User: How can a binder grip a site where greasy side chains lie beside charged groups and loops with exposed backbone? The target is UPF0102 protein MM35RIKEN_05680 from Bacillota, and the binder is a 94-residue minibinder.

Target: MSRSVGTWGEAQVANYLRQKKFRLVAHSYRCRFGEIDLIAMDGNTLCFVEVKTRSNLSVGLPRDYVTAAKRERIRKTALFYLSEKNLDCPVRFDVAEVYRGADGGVARITYMKNAFEVEAN

Starting binder: EKEEEESKKFKELVKYLKEMKNDLKDKMDDEDKSDIERIIKKLEEKLKEYKNNEKKRKKIERQIWRYAKLFFIIMGEYLPDDELEKLLEKFKNR

Backbone model:
Amino acid sequence: MSRSVGTWGEAQVANYLRQKKFRLVAHSYRCRFGEIDLIAMDGNTLCFVEVKTRSNLSVGLPRDYVTAAKRERIRKTALFYLSEKNLDCPVRFDVAEVYRGADGGVARITYMKNAFEVEAN
Amino acid sequence: EKEEEESKKFKELVKYLKEMKNDLKDKMDDEDKSDIERIIKKLEEKLKEYKNNEKKRKKIERQIWRYAKLFFIIMGEYLPDDELEKLLEKFKNR
Repeated sequence: MSRSVGTWGEAQVANYLRQKKFRLVAHSYRCRFGEIDLIAMDGNTLCFVEVKTRSNLSVGLPRDYVTAAKRERIRKTALFYLSEKNLDCPVRFDVAEVYRGADGGVARITYMKNAFEVEAN
Repeated sequence: EKEEEESKKFKELVKYLKEMKNDLKDKMDDEDKSDIERIIKKLEEKLKEYKNNEKKRKKIERQIWRYAKLFFIIMGEYLPDDELEKLLEKFKNR
């Protein structure tokens, strides 16, 4: 069974994105190259979203964002997704950080559009 | 005109990728071989669309390069990394 903390964070970001008028396309997409937490349309741009759930204890610490190795796996996975769906739209890689409050709810979401470079546009 | 030159470039790209597939097919595992065959089929379909659909050529070019990039990613296990990047750049940056 997957980590429930990651699944909780994905659900919170999905709700956030719906409120921002993104159209959710997929979640937990996997192929042999890796996985992508959420896939959503922001207008005509297909967004591949990495979700990071952080505790309240990480507030104020330096951001430990997506490593170079993880970014490359995400890029490969996104190319595989585009191939399977035969898509020609522009793409974007975003990062969402979800901070879980002491009551188990969402204390904050930080959403970073274009968090790393796209080679496929 | 320039569209005919671009179509010839993509035709040469697809021919080159098919030759590379044939050269390496006995070294590839079954999953890689299956993905490569699917990618080549998609590239052939997009090449036909490119020739026949002037209005959508920019979008079709984007798809062709995405399929070619994926092809090179898969084939990279079977060739040196610097060789593959040089080949990809050669076709994109001429």

Expert: It has to cover the nonpolar surface while replacing the hydrogen bonds that polar groups would otherwise make with water. All structures and outcomes here are computed predictions, not laboratory measurements. Each variant is compared with the parent, the best design so far.

User: What does Y67Q do, in the binder's third helix?

Expert: It is predicted to be neutral and is not kept. Gln67 hydrogen-bonds to target Ser83, but the starting design has no reliable placement on the target for comparison.

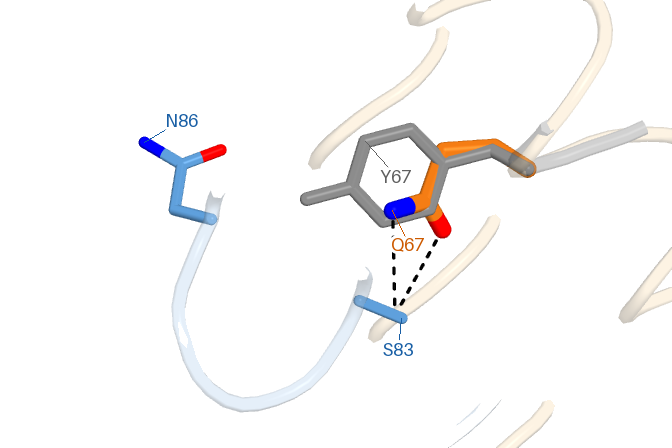
Y67Q near target Ser83 and Asn86, with the old side chain gray, the new one orange and target residues blue. The close-ups each come from a single predicted structure, whose polar contacts are dashed; the text goes by what most predictions agree on, which may be fewer bonds.

User: And K59R, in the same helix?

Expert: This variant ranks better and becomes the parent. The binder now has a defined pose, with Arg59 resting against target Asp88 in a salt bridge. Lysine is also positive, so the gain may come from arginine's broader, flat guanidinium group.

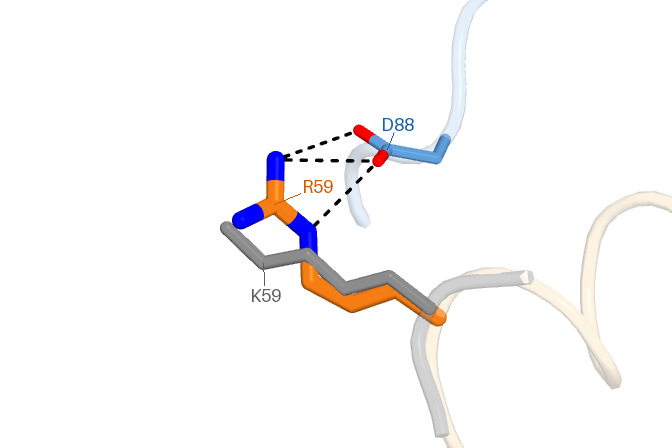
K59R beside target Asp88.

User: What about R59K/R66E, both in helix 3?

Expert: It ranks far worse, with no dependable pose. Besides undoing the previous swap, it removes binder Arg66, which lies against target Leu79, Leu82 and Ala120 and hydrogen-bonds to Asn121 and the backbones of Cys89 and Ala120. Glutamate cannot donate such bonds, though either swap could explain the loss.

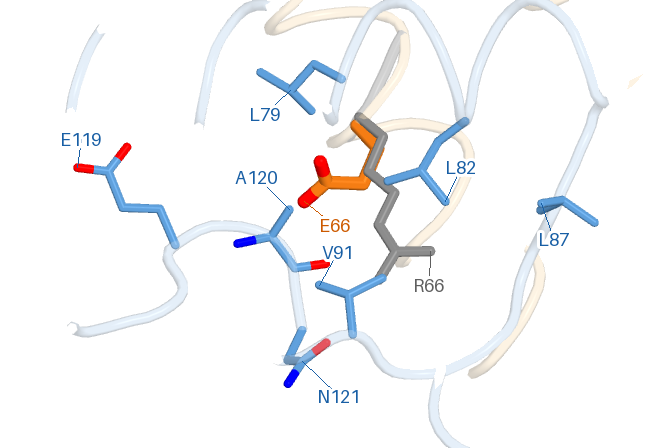
R66E overlaid on the parent's pose, near target Leu79, Leu82 and Ala120.

User: How does R62K/Q63G/I73V, along that helix, fare?

Expert: It ranks worse, and its placement is uncertain. In the parent, Arg62 hydrogen-bonds to the backbone of target Asp88, Gln63 bonds to target Asn86, and Ile73 touches target Phe33 and Lys76. Glycine removes a side chain and tends to loosen helices, making it a plausible but unproven cause.

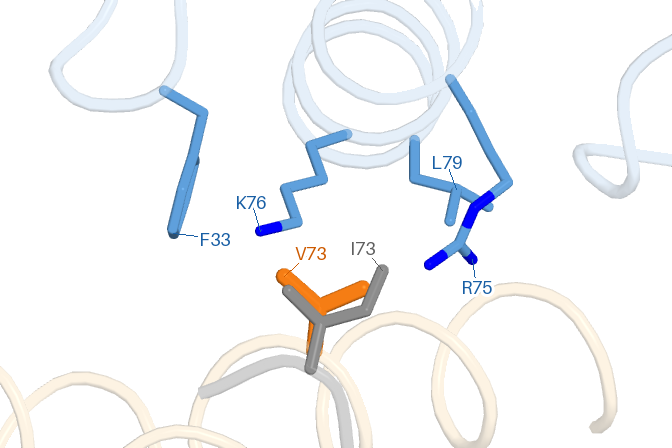
I73V near target Phe33, Lys76 and Leu79.

User: What happens with K46R/R66N?

Expert: It is predicted to bind far more weakly, without a settled pose. Binder Lys46, in helix 2, only grazes target Asn86, so suspicion falls on losing Arg66. Asparagine is probably too short to reach the same partners.

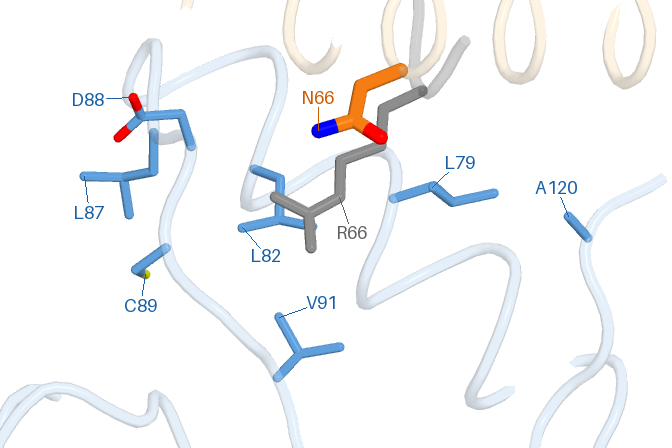
R66N near target Leu79, Leu82, Cys89 and Ala120.

User: And R59S/R62L/R66D?

Expert: This ranks far worse and cannot be placed reliably. The binder gives up the arginines that engage target Asp88 and the nearby backbone, and gains a negative charge near that acidic residue. The individual costs cannot be separated.

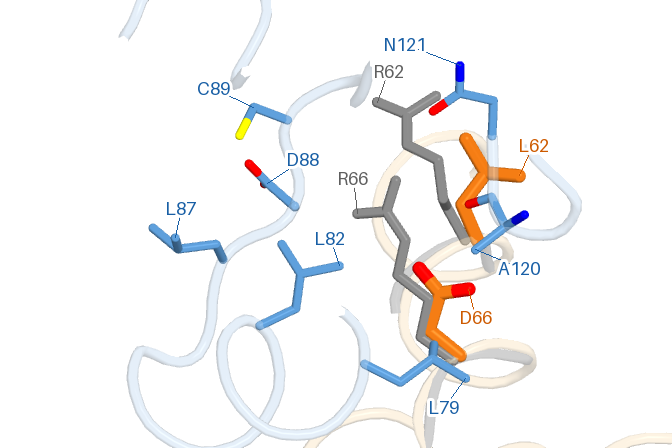
R62L/R66D overlaid on the parent's pose, near target Asp88, Cys89 and Asn121.

User: What does R59K/Q63F/L70F do?

Expert: It is predicted to be strongly deleterious, leaving no clear pose. The parent's Leu70, also in helix 3, nestles against target Leu79 and Phe80. A rigid ring might fit poorly there, but the binder also loses Arg59 and the hydrogen-bonding amide of Gln63.

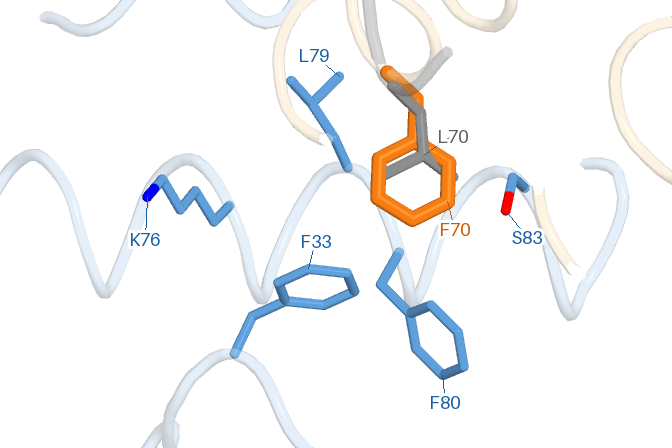
L70F among target Phe33, Leu79, Phe80 and Ser83.

User: What about Y67F alone?

Expert: It ranks far worse, and the pose becomes uncertain. Binder Tyr67 leans on target Ser83 and hydrogen-bonds to its backbone and to Asn86. Phenylalanine lacks only the hydroxyl, which suggests that these polar contacts matter.

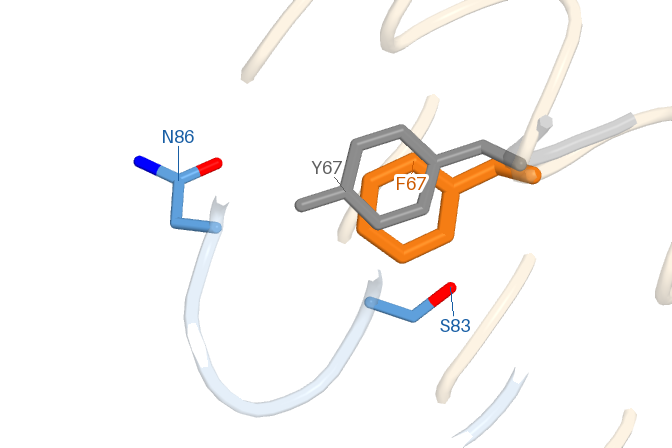
Y67F beside target Ser83 and Asn86.

User: And Q63E?

Expert: It is predicted to bind far more weakly, with no trustworthy placement. Binder Gln63 bonds to both the side chain and backbone of target Asn86 and lies against Leu87 and Asp88. Glutamate has a similar shape, but cannot donate to a backbone carbonyl and is probably repelled by Asp88.

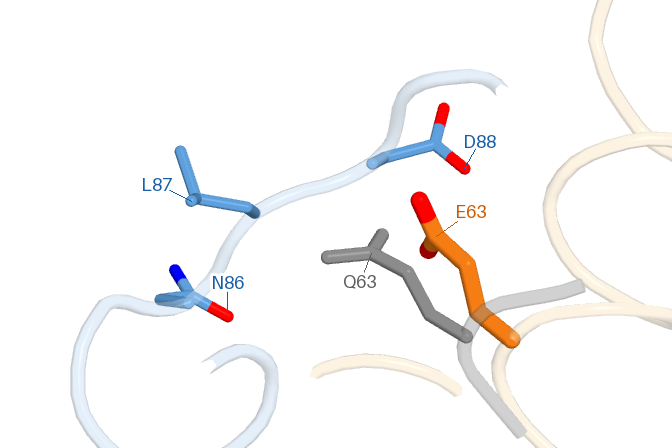
Q63E beside target Asn86, Leu87 and Asp88.

User: How does R66A/K69Q compare?

Expert: It ranks far worse and lacks a convincing pose. Alanine cannot reproduce Arg66's hydrogen bonds. Nearby in helix 3, the parent's Lys69 touches target Leu79 and forms a salt bridge with Glu119, which neutral glutamine cannot make. Both losses may contribute.

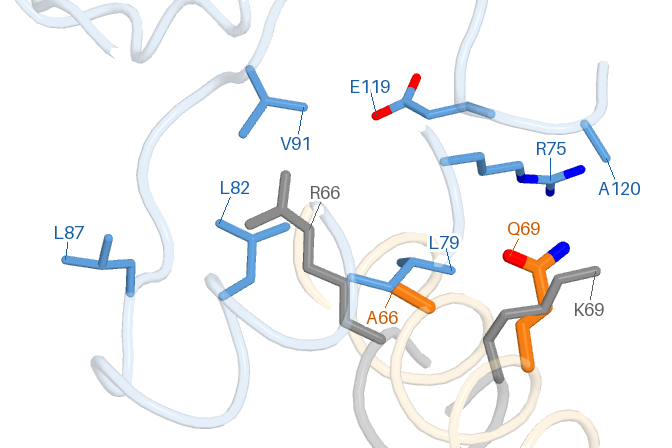
R66A/K69Q near target Leu79, Leu82, Glu119 and Ala120.

User: What about R62Q/R66Q/I73Y?

Expert: The combination is predicted to be strongly deleterious, with the pose unresolved. Glutamine can donate hydrogen bonds but lacks arginine's reach and charge, while tyrosine may crowd target Phe33 and Lys76. No single swap can be blamed.

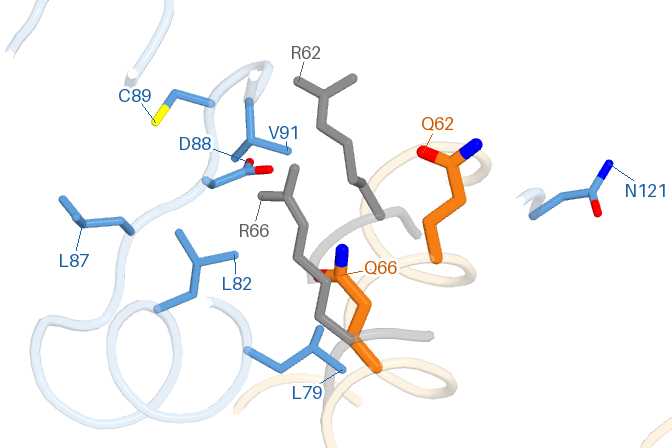
R62Q/R66Q near target Leu82, Asp88, Cys89 and Asn121.

User: And Q63K/I73V?

Expert: It ranks about the same, so the parent stays. Binder Lys63 keeps the bond to target Asn86's backbone and the contact with Leu87 and Asp88, though the bond to Asn86's side chain goes. Binder Val73 reaches target Phe33 and Lys76 as isoleucine does.

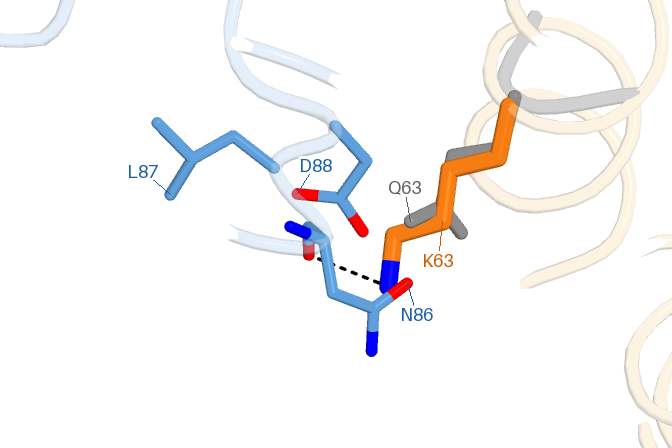
Q63K beside target Asn86, Leu87 and Asp88.

User: What does R38K/Y67Q/L70M do?

Expert: It is predicted to bind far more tightly and becomes the parent. Binder Met70 keeps leucine's contacts with target Leu79 and Phe80 and extends to Phe33 and Ser83. Binder Gln67 preserves tyrosine's hydrogen bonds and also bonds to Ser83's side chain. Position 38, in helix 2, has no lasting target contact before or after.

Elsewhere, binder Lys42 and Arg66 gain bonds to the backbones of target Ser83 and Leu87, respectively. Binder Gln63 loses its bond to target Asn86's side chain, and binder Ile74 leaves target Phe33. Improved packing and polar pairing may both help, but the swaps arrive together, and Y67Q alone is neutral in the starting design.

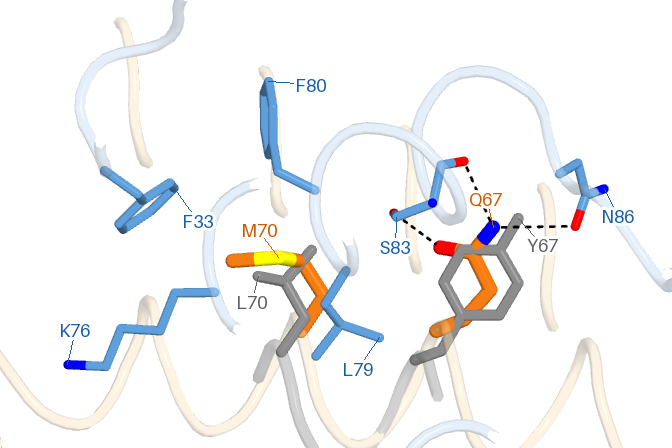
Y67Q/L70M near target Phe33, Leu79, Phe80, Ser83 and Asn86.

User: How about D35L/E54P/Q63L?

Expert: It ranks worse. In binder helix 2, Leu35 still touches target Phe80 but loses aspartate's salt bridge to target Arg32, and binder Glu31 loses its grip on that arginine too. Binder Leu63 lies against the target loop without the bond to Asn86's backbone. Position 54, in a binder loop, makes no steady contact either way, so the lost polar pairings seem the likelier cause.

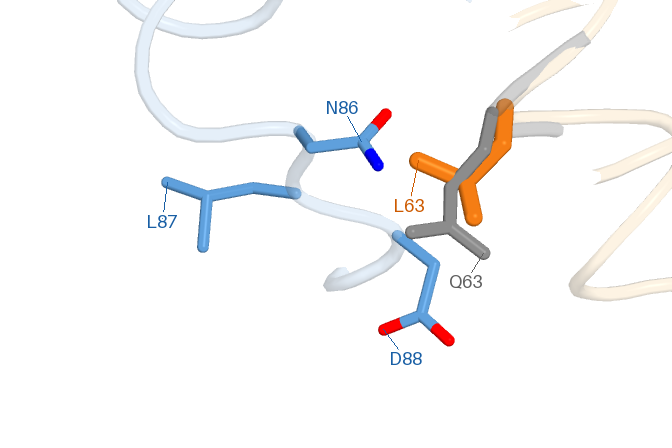
Q63L beside target Asn86, Leu87 and Asp88.

User: And Y16L/I73V?

Expert: This pair is predicted to be beneficial, and both swaps carry forward. Position 16, in helix 1, does not consistently touch the target with either residue, and Val73 keeps isoleucine's contacts with target Phe33 and Lys76. The contacts do not explain the gain.

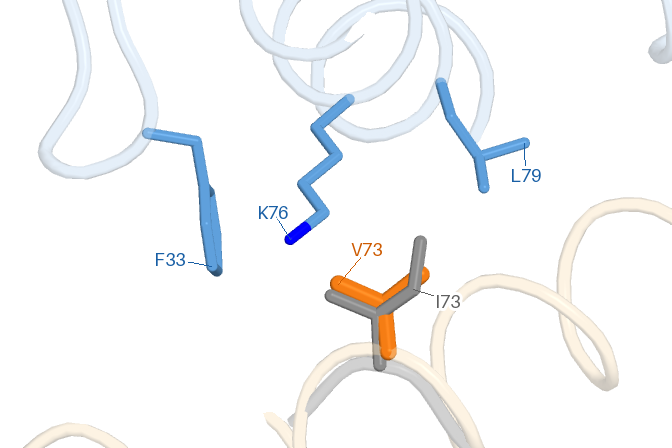
I73V near target Phe33, Lys76 and Leu79.

User: What happens with M70I?

Expert: It is predicted to bind far more weakly. Ile70 retains target Leu79 and Phe80 but loses Phe33 and Ser83, suggesting that a shorter, branched chain cannot follow this surface as methionine does. Among other shifts, binder Arg66 leaves target Leu79, while binder Ile74 regains target Phe33.

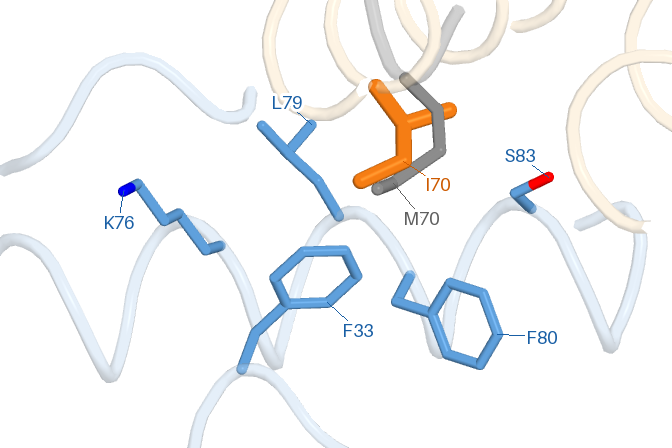
M70I among target Phe33, Leu79, Phe80 and Ser83.

User: What about E31Y/R66K/M70Y?

Expert: It ranks far worse, with no reliable pose. The binder loses Glu31, a helix 2 salt-bridge partner of target Arg32, and trades flexible Met70 for a bulky ring. Lys66 keeps the charge but probably cannot span arginine's hydrogen-bond partners. Any of these could matter.

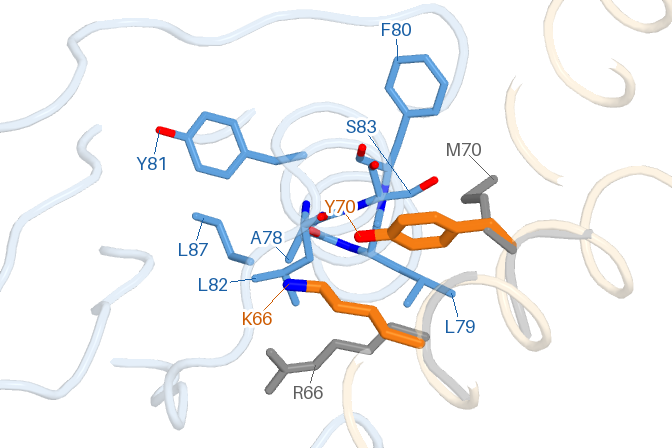
R66K/M70Y overlaid on the parent's pose, near target Leu79, Phe80, Leu82 and Ser83.

User: And E54P alone?

Expert: It is predicted to be neutral and is not kept. Neither residue at this loop position holds a contact with the target. This points to the leucines as the cost in D35L/E54P/Q63L, although the parents differ.

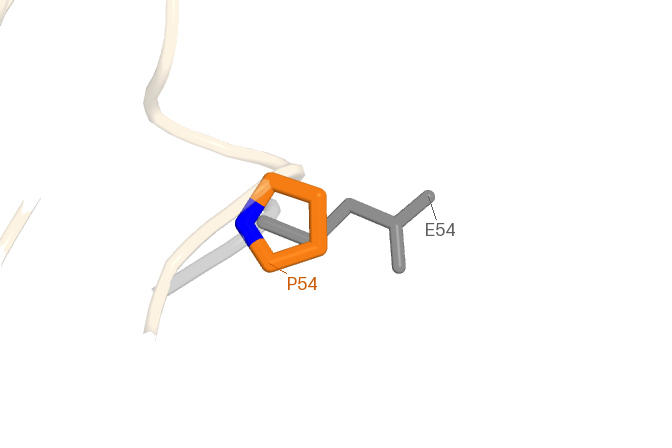
E54P, with no target residue close enough to be drawn.

User: Which design is best overall?

Expert: The one carrying Y16L/R38K/K59R/Y67Q/L70M/I73V. It ranks far better than the start and has a confidently predicted interface.

Final binder: EKEEEESKKFKELVKLLKEMKNDLKDKMDDEDKSDIEKIIKKLEEKLKEYKNNEKKRKRIERQIWRQAKMFFVIMGEYLPDDELEKLLEKFKNR

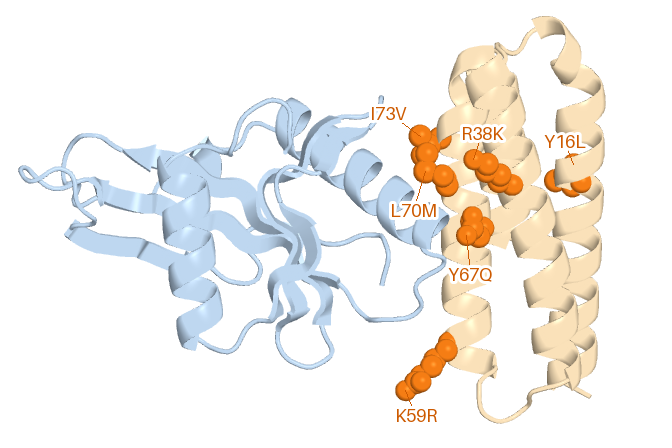
The final complex, with the target pale blue, the binder pale orange and side chains that differ from the start as orange spheres.

User: What does this target want from a binder?

Expert: The predictions favor an interface carried by binder helix 3, with hydrogen-bond donors facing the target's loops. They favor arginine over lysine at 59, beside target Asp88, whose backbone bonds to binder Arg62. Binder Arg66 bridges the backbones of target Leu87, Cys89 and Ala120. Every variant replacing it ranks far worse, though always with other swaps present. Position 63 suits a donor such as glutamine or lysine, and 67 a polar tip for target Ser83 and Asn86.

Farther along, they favor flexible methionine at 70 against target Phe33, Leu79 and Phe80, with valine or isoleucine at 73. From helix 2, binder Glu31, Asp32 and Asp35 pair with target Arg32, while binder Lys42 bonds to the backbones of target Ser83 and Glu84.

The clearest things to avoid, on these predictions, are glutamate at 63, phenylalanine at 67 and isoleucine at 70. Combined swaps also argue, less directly, against aromatic rings at 70 and against removing the interface arginines or the acids facing target Arg32.